Engineer: What surface of the target does the binder cover?

Analyst: The target is an HTH HARE-type domain-containing protein from a Deltaproteobacteria bacterium. The binder, an antibody Fv, covers its first helix and the following loop, the end of another helix, and the region around a strand leading into the C-terminal tail. All structures and outcomes here come from computation, not measurement.

Engineer: The target sequence is: MSIVVDILSAAEEPLHISEVIRRAGEQYNVTLDRESVVSAMIKRLKKGSTFVRTAPNTFCLKGKEG

The starting design, numbered sequentially along each chain, is: VH: EVQLVQSGAEVKKPGESLKISCKGSGYTSSYQWFGWVRQMPGKGLEWMGVILINRNLIRYSPSFQGQVTISADKSISTAYLQWSSLKASDTAMYYCARQLGYRAPGGGGNGFSVWGKGTTVTVSS VL: QSVLTQPPSASGTPGQRVTISCSGSSSNIGSNNVYWYQQLPGTAPKLFIYRNNERPSGVPDRFSGSKSGTSASLAISGLRSEDEADYYCAAQVGNKPIYVFGTGTKVTVL

A model of the two together, with the target as the first chain:
């Protein structure tokens, strides 16, 4: 999860999950499983922590959206 | 209104420890990046590192990794910069700065829109 | 290792246009947006340009930014005495929250 936080923190805009996965592979040499990552992100999002959803399958860090 | 309040000026001797602080105030304390910037006398700005207080996630500039410790206390929205053993070359102004959200004026992307006034650190025999 | 290189100084008379260059690499400016900061003497830096060419509220439209390839530029049209300051470009390195500043340019109004 820290890699996802790094990627979203470095992004200039909210990212679609496909782009998060692409950057994880390209920049960190890590293969992320889409369903596992989205499930983990939604779990935190539902608790009101870490992530927000700005569009379908598109996320940013909580506090960066506005 | 978002503000960053830095701790007061410090005069130290080489070998002493020091911890300076940067306290955020206003609404936006949850998942806000704080950054530390050094400016040696008469010199330019040098990026030291960032912290996401809520996750205690820290990223150092390569030249500062192992030279300082960045930390935080999320209960009081405060970031810290710490030396275990000061050197004369640590004499500088230290600024903290903070990003805002994508839609805030001047906060788009990864720009640092809010700055503290700085903490002067003087290290001399 | 990557350094953003700026000229150490630039000058002009009131009303003139001054341009400050910022030269980087593919890993910083080439891959990421450029930011510009003004630092008046004795004060903290202030964000003047973000995302290459956007201005925060309160920054006059005579300040403009641009980016091409691995280089960026800040232009000040209609130069005024209050613009006398140090100016720094900045960019992210790679896709990580690691940043680098330019070497800085002192603008003098003659």
């Amino acid at each position: 999860m820290s890699i996802v936080v790094d990627i979203l923190s470095a992004a200039e805009e909210p990212l679609h999950i496909s782009e998060v996965i692409r950057r994880a592979g390209e920049q960190y040499n890590v293969t992320l499983d889409r369903e596992s990552v989205v499930s983990a992100m939604i779990k935190r999002l539902k608790k009101g922590s870490t992530f927000v959803r700005t569009a379908p399958n598109t996320f940013c860090l909580k506090g960066k959206e506005g | 209104e978002v503000q960053l309040v830095q701790s007061g000026a410090e005069v130290k001797k080489p070998g002493e420890s020091l911890k300076i602080s940067c306290k955020g105030s206003g609404y936006t304390s949850s998942y806000q990046w704080f950054g530390w910037v050094r400016q040696m006398p008469g010199k330019g700005l040098e990026w030291m590192g960032v912290i996401l207080i809520n996750r205690n996630l820290i990223r150092y500039s390569p030249s500062f990794q192992g030279q300082v410790t960045i930390s935080a206390d999320k209960s009081i929205s405060t970031a810290y910069l710490q030396w275990s053993s000061l050197k004369a070359s640590d004499t500088a102004m230290y600024y903290c700065a903070r990003q805002l959200g994508y839609r805030a004026p001047g906060g788009g992307g990864n720009g640092f829109s809010v700055w503290g006034k700085g903490t002067t650190v003087t290290v001399s025999s | 290792q990557s350094v953003l290189t700026q000229p150490p100084s630039a000058s002009g008379t009131p009303g003139q246009r001054v341009t400050i260059s910022c030269s980087g690499s593919s890993s910083n400016i080439g891959s990421n947006n450029v930011y510009w900061y003004q630092q008046l003497p004795g004060t903290a830096p202030k964000l003047f340009i973000y995302r290459n060419n956007e201005r925060p509220s309160g920054v006059p439209d005579r300040f403009s930014g641009s980016k091409s390839g691995t280089s960026a530029s800040l232009a000040i049209s209609g130069l005024r005495s209050e613009d006398e300051a140090d100016y720094y470009c900045a960019a992210q390195v790679g896709n990580k929250p690691i940043y680098v500043f330019g070497t800085g340019t002192k603008v003098t109004v003659l």

What happens with light-chain Tyr35 to Ser, in CDR-L1?

Analyst: It is predicted to bind much worse. Tyr35 hydrogen-bonds to target Glu12, and with serine no reliable complex emerges. Serine keeps a hydroxyl but probably cannot reach the carboxylate.

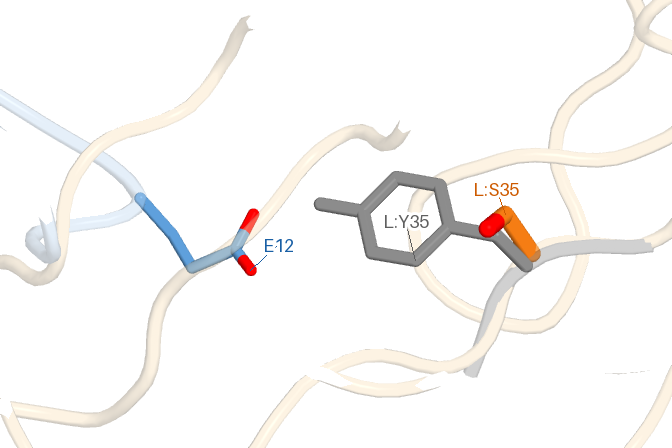
Light-chain Tyr35 to Ser is overlaid on the earlier pose near target Glu12, with the old side chain gray, the new one orange and target residues blue. Only one of the repeated predictions is pictured each time, with dashes for its possible hydrogen bonds; only those that persist from model to model count as bonds in the text.

Engineer: How about heavy-chain Tyr31 to Phe in CDR-H1, with light-chain Pro97 to Asn in CDR-L3?

Analyst: The predicted effect is strongly positive, and this candidate becomes the baseline. Tyr31 only grazes target Lys62, whereas Phe31 rests against Thr50 and Leu61. Asn97 turns proline's faint contacts into a hydrogen bond to target Ser9 and packing against Ala10. A nonpolar ring beside leucine and an amide beside serine both make chemical sense, though their contributions cannot be separated.

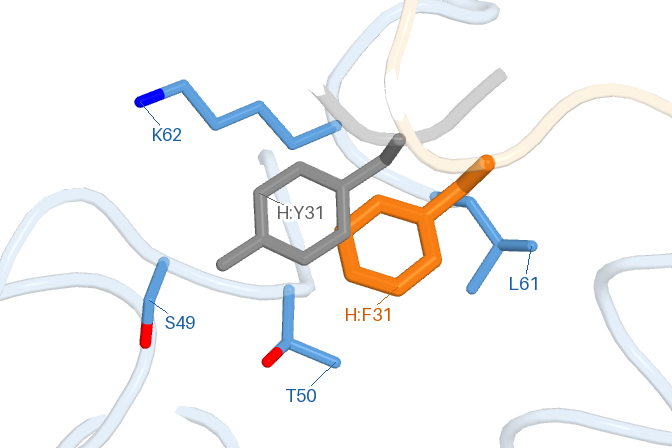
Heavy-chain Tyr31 to Phe is shown with target Ser49, Thr50, Leu61 and Lys62.

Engineer: And heavy-chain Ser30 to Asn in CDR-H1, plus heavy-chain Tyr102 to Trp in CDR-H3?

Analyst: That pair is predicted to bind far worse. Either residue at position 30 just brushes target Lys62. Tryptophan keeps contact with target Pro14 and Lys64 and adds Glu65, but loses tyrosine's hydrogen bonds to the Ala11 and Gly66 backbone and its packing with Glu12, Glu13 and Cys60. The larger ring may fit poorly between loop and tail.

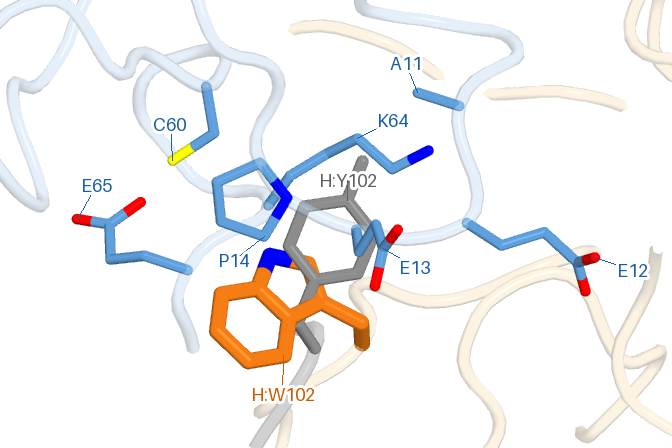
Heavy-chain Tyr102 to Trp appears among target Ala11 through Pro14, Cys60, Lys64 and Glu65.

Engineer: What about heavy-chain Leu52 to Phe in CDR-H2, heavy-chain Tyr102 to Asp, and light-chain Asn95 to Val in CDR-L3?

Analyst: Together they are predicted to be highly deleterious, and the binder's placement becomes uncertain. Leu52 and Asn95 make only light contacts in the baseline. I suspect position 102, where aspartate removes a well-packed ring and brings negative charge toward target Glu12 and Glu13, but it is not tested alone.

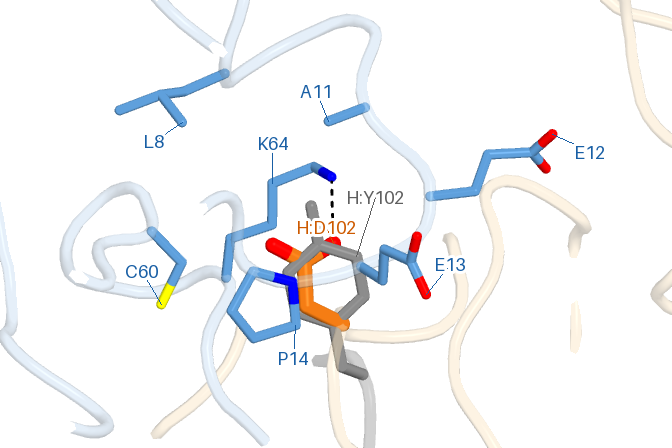
Heavy-chain Tyr102 to Asp is drawn with target Leu8, Ala11 through Pro14, Cys60 and Lys64.

Engineer: Suppose we combine heavy-chain Arg59 to Asn in CDR-H2, heavy-chain Gly101 to Leu in CDR-H3, and light-chain Asn97 to His?

Analyst: Predicted binding is much worse, with no dependable arrangement to inspect. Asparagine cannot replace Arg59's salt bridge to target Asp6, and histidine may disturb Asn97's bond to Ser9. Leucine could also crowd the target's tail, which Gly101 skims. Any of these might contribute.

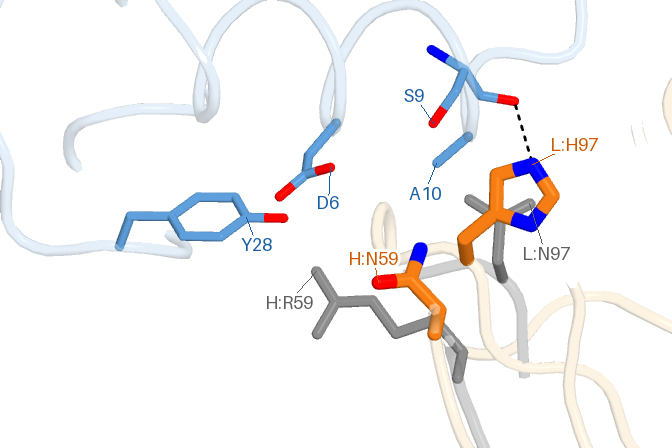
Light-chain Asn97 to His and heavy-chain Arg59 to Asn are shown with target Asp6, Ser9, Ala10 and Tyr28.

Engineer: What does heavy-chain Arg55 to Phe, in CDR-H2, do by itself?

Analyst: This replacement is predicted to be beneficial and joins the baseline. Arginine lies against target Val5 and hydrogen-bonds to Thr50. Phenylalanine gives up that bond but packs against Val5, Thr50 and Leu61, suggesting that this largely nonpolar patch prefers a ring to a charge. Nearby, heavy-chain Phe31 trades Thr50 for Gly63 and Lys64, and Ser30 gains a bond to the target's Lys62 backbone.

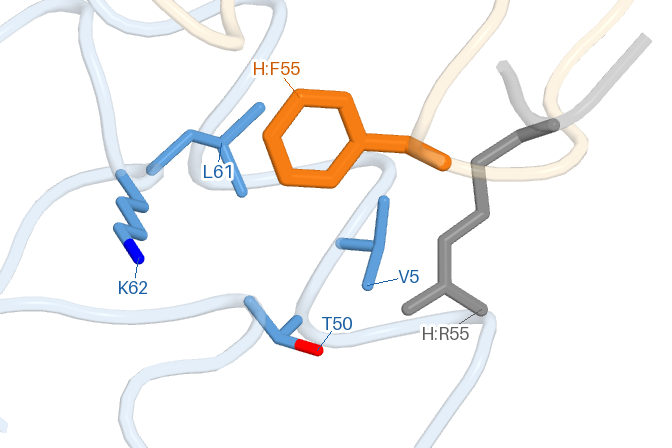
Heavy-chain Arg55 to Phe is drawn beside target Val5, Thr50, Leu61 and Lys62.

Engineer: How do heavy-chain Leu57 to Tyr in CDR-H2 and heavy-chain Arg103 to Leu in CDR-H3 fare?

Analyst: Their predicted effect is strongly negative. Leu57 touches target Val5 and Asp6, while tyrosine keeps only Asp6. Arg103 lies against target Gly66 and bonds with it backbone to backbone, but leucine hardly reaches the tail. Contact thins at both the helix and the tail, and either loss could matter.

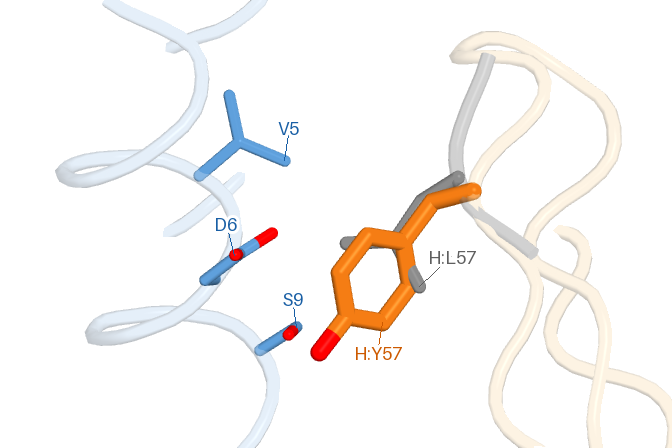
Heavy-chain Leu57 to Tyr appears with target Val5, Asp6 and Ser9.

Engineer: Take heavy-chain Ser30 to Thr, heavy-chain Ser113 to Asp in CDR-H3, and light-chain Gln92 to Arg in CDR-L3. What follows?

Analyst: The candidate is predicted to bind worse. Thr30 preserves the bond to target Lys62, and position 113 has no lasting target contact either way. Arg92 retains glutamine's bond to the target's Ala10 backbone but puts positive charge near Arg23. Repulsion is one possible cause, although heavy-chain Gln99 also loses its bond to target Lys64.

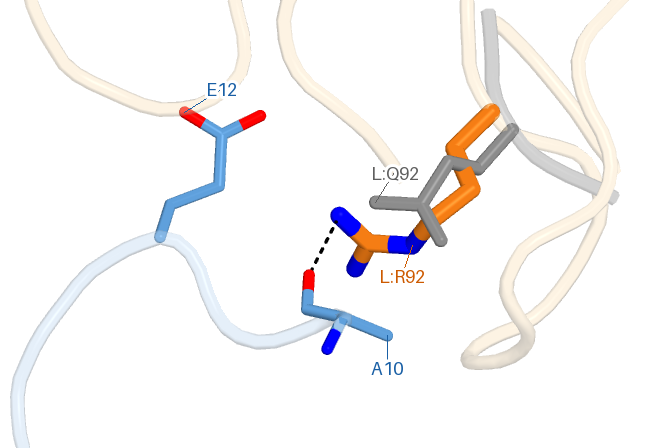
Light-chain Gln92 to Arg is shown with target Ala10 and Glu12.

Engineer: What about heavy-chain Phe55 to Val with light-chain Asn95 to Thr?

Analyst: A large negative effect is predicted. Valine loses the ring's packing with target Val5 and Leu61 and scarcely meets Thr50. Thr95 settles against target Gln27, which asparagine only brushes. The likelier problem is valine, which is nonpolar but seems too short to cover the patch.

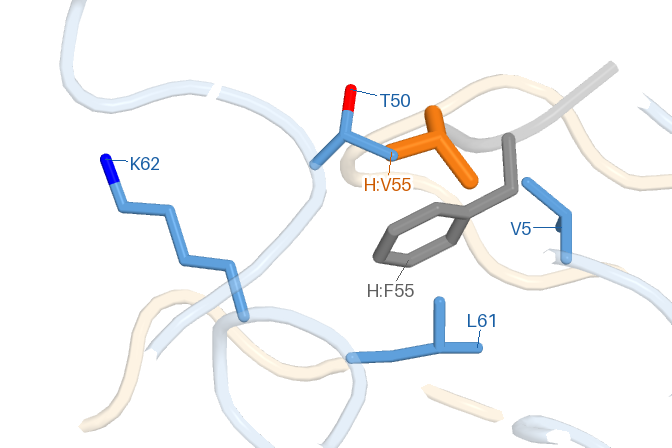
Heavy-chain Phe55 to Val is drawn with target Val5, Thr50, Leu61 and Lys62.

Engineer: And heavy-chain Ser30 to Thr with heavy-chain Trp33 to Leu in CDR-H1 and light-chain Lys96 to Ser in CDR-L3?

Analyst: This combination is predicted to bind better and becomes the baseline. Thr30 keeps the Lys62 bond, and neither the baseline's Trp33 nor leucine holds a steady target contact. Ser96 actually gives up lysine's contact with target Tyr28 and its bond to the Gln27 backbone. Meanwhile, heavy-chain Arg59 gains a bond to target Tyr28, and light-chain Asn33 gains one to Glu12. Smaller side chains may let neighbors settle, but the contacts at the replaced positions do not explain the gain.

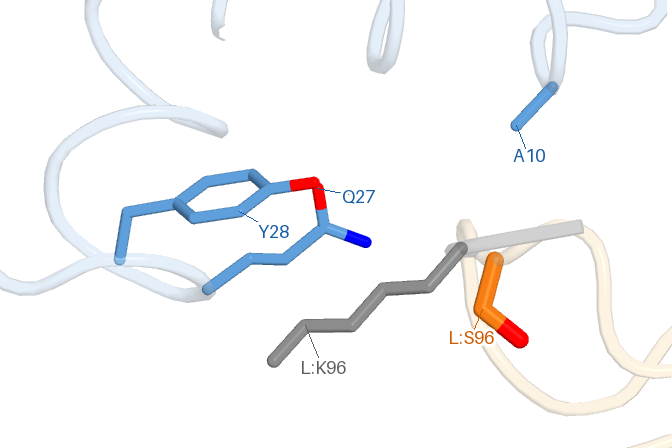
Light-chain Lys96 to Ser appears beside target Ala10, Gln27 and Tyr28.

Engineer: What comes of heavy-chain Phe31 to Tyr, heavy-chain Arg103 to Gly, and light-chain Gln92 to Arg?

Analyst: They are predicted to be strongly deleterious. That is despite Tyr31 keeping its packing and adding a bond to the target's Ser9 backbone, and Arg92 forming a salt bridge with Glu12. Gly103 bonds to the target's Lys64 backbone but loses arginine's hold on Glu65 and Gly66, and heavy-chain Tyr102 also lets go of Gly66. A looser tail may outweigh the new polar contacts.

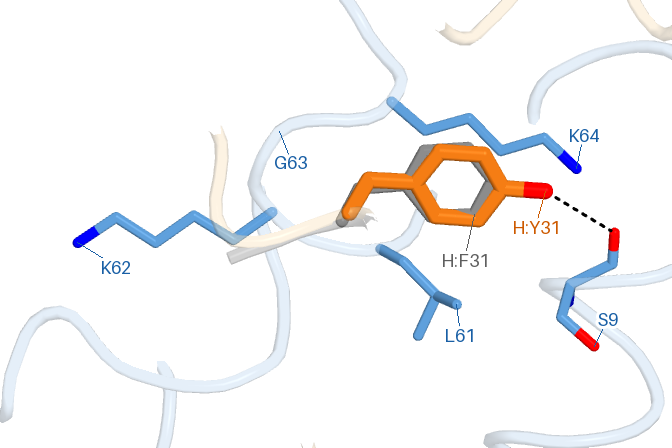
Heavy-chain Phe31 to Tyr is shown with target Ser9 and Leu61 through Lys64.

Engineer: How about heavy-chain Phe31 to Leu with heavy-chain Asn110 to Gln, in CDR-H3?

Analyst: Binding is predicted to be far worse. Leu31 still meets target Gly63 and Lys64 but no longer Leu61. Asn110 bonds to target Lys64 and the backbone of Ala10 and Ala11, whereas glutamine bonds to the Ser9 backbone instead. Its extra methylene probably moves the amide out of position, though both replacements sacrifice contacts.

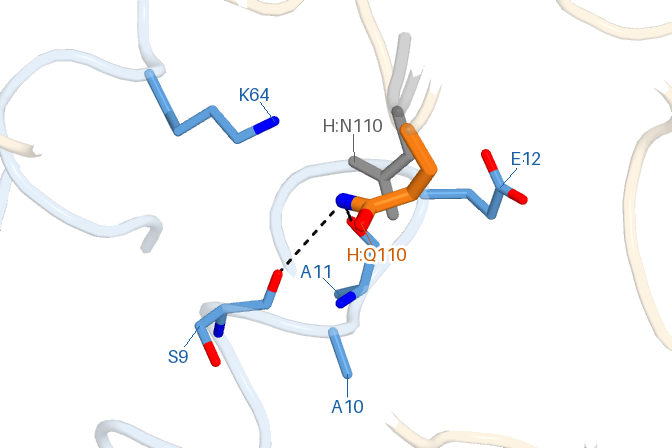
Heavy-chain Asn110 to Gln is drawn with target Ser9 through Glu12 and Lys64.

Engineer: And heavy-chain Gly101 to Ile alongside heavy-chain Tyr102 to Glu?

Analyst: The predicted effect is sharply negative, leaving no trustworthy binding geometry. Isoleucine adds branched bulk where glycine passes close to the target's tail. Glutamate removes the ring lying between target Pro14, Cys60 and Lys64, and may repel Glu12 and Glu13. This echoes the aspartate candidate, again without isolating position 102.

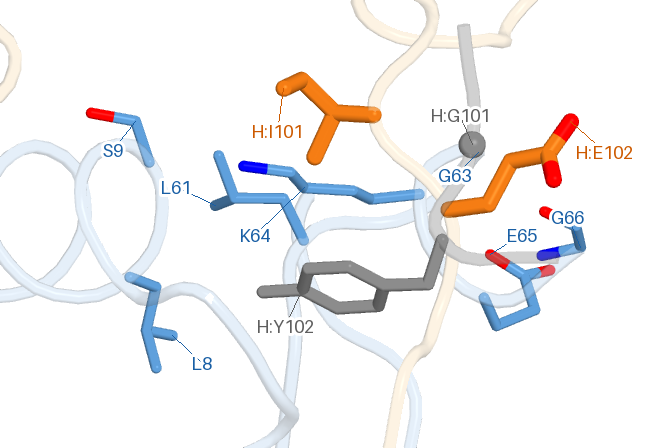
Heavy-chain Tyr102 to Glu and Gly101 to Ile are overlaid on the earlier pose with target Leu8, Ser9, Leu61 and Gly63 through Gly66.

Engineer: What does heavy-chain Phe31 to Glu do alone?

Analyst: It is predicted to bind much worse. The ring's packing with target Leu61, Gly63 and Lys64 disappears, and glutamate finds no stable partner, not even that lysine. Heavy-chain Thr30, Leu57 and Arg59 lose contacts too, suggesting that the ring helps seat the surrounding interface.

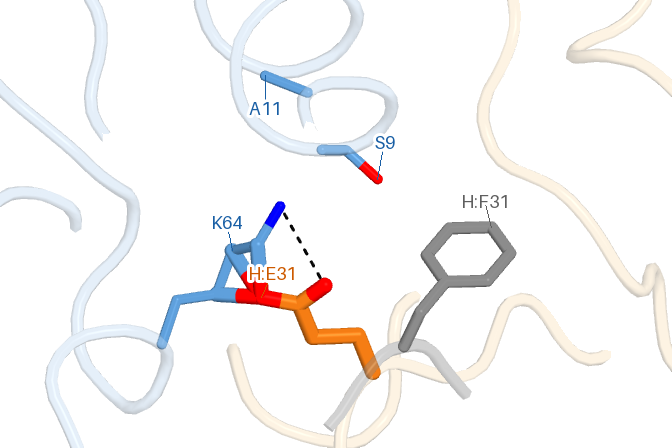
Heavy-chain Phe31 to Glu is shown with target Ser9, Ala11 and Lys64, the old binder overlaid on the new pose.

Engineer: What about heavy-chain Leu57 to Met, heavy-chain Asn110 to Thr, and light-chain Tyr35 to Asp?

Analyst: The set is predicted to be very deleterious, and how it would dock is unclear. Aspartate swaps Tyr35's hydrogen bond for a like charge facing target Glu12. Threonine lacks the amide with which Asn110 links loop and tail, and methionine alters the shape resting against target Val5 and Asp6. The earlier serine result makes position 35 a plausible contributor.

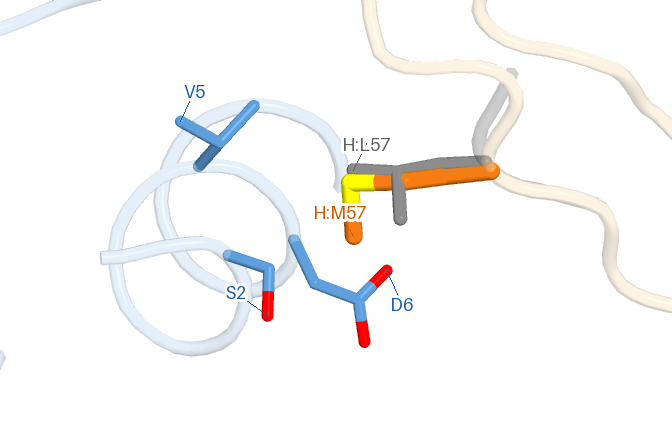
Heavy-chain Leu57 to Met is overlaid on the earlier pose near target Ser2, Val5 and Asp6.

Engineer: And heavy-chain Phe31 to Asp with heavy-chain Arg103 to Ser?

Analyst: That candidate is predicted to bind far worse, and no convincing complex forms. Aspartate removes the ring from target Leu61, Gly63 and Lys64, as glutamate does. Serine may also weaken Arg103's hold on Glu65 and Gly66, so both replacements could loosen the tail.

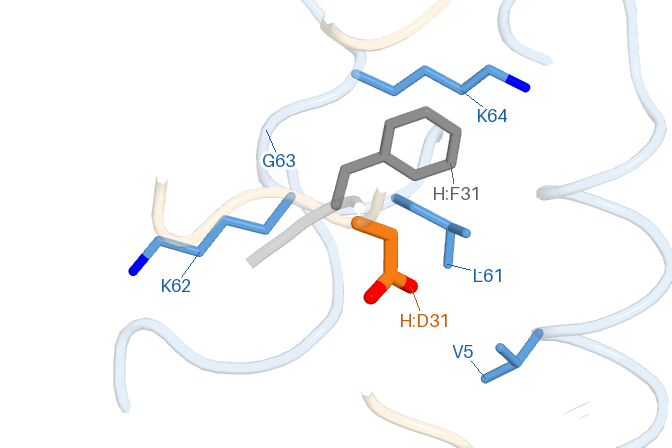
Heavy-chain Phe31 to Asp is overlaid on the earlier pose with target Val5 and Leu61 through Lys64.

Engineer: Which design comes out best overall?

Analyst: The baseline carrying heavy-chain Ser30 to Thr, Tyr31 to Phe, Trp33 to Leu and Arg55 to Phe, with light-chain Lys96 to Ser and Pro97 to Asn. It is predicted to bind far better than the start, with a confidently modelled interface.

Its sequence is: VH: EVQLVQSGAEVKKPGESLKISCKGSGYTSTFQLFGWVRQMPGKGLEWMGVILINFNLIRYSPSFQGQVTISADKSISTAYLQWSSLKASDTAMYYCARQLGYRAPGGGGNGFSVWGKGTTVTVSS VL: QSVLTQPPSASGTPGQRVTISCSGSSSNIGSNNVYWYQQLPGTAPKLFIYRNNERPSGVPDRFSGSKSGTSASLAISGLRSEDEADYYCAAQVGNSNIYVFGTGTKVTVL

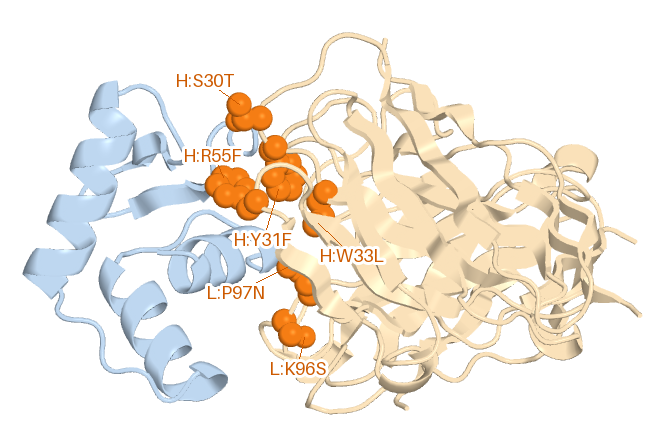
The whole final complex shows the target in pale blue, the binder in pale orange and the side chains that differ from the start as orange spheres.

Engineer: So what does this target want from a binder?

Analyst: The predictions favor phenylalanine at heavy-chain 31 and 55, covering target Leu61 and the tail at one end and Val5 and Thr50 at the other. They also favor a long hydrogen-bond donor, tyrosine, at light-chain 35 for target Glu12. Those positions have evidence from single replacements.

Combined replacements support, less directly, keeping heavy-chain Tyr102 and Asn110 between the target's loop and tail, Arg103 along the tail, and Leu57 and Arg59 against the first helix, with light-chain Asn97 bonding to target Ser9. The predictions disfavor acidic residues at heavy-chain 31 and 102 or light-chain 35, and shrinking the aromatic contacts. Bulk at heavy-chain 101 and arginine at light-chain 92 also warrant caution, although neither is tested alone.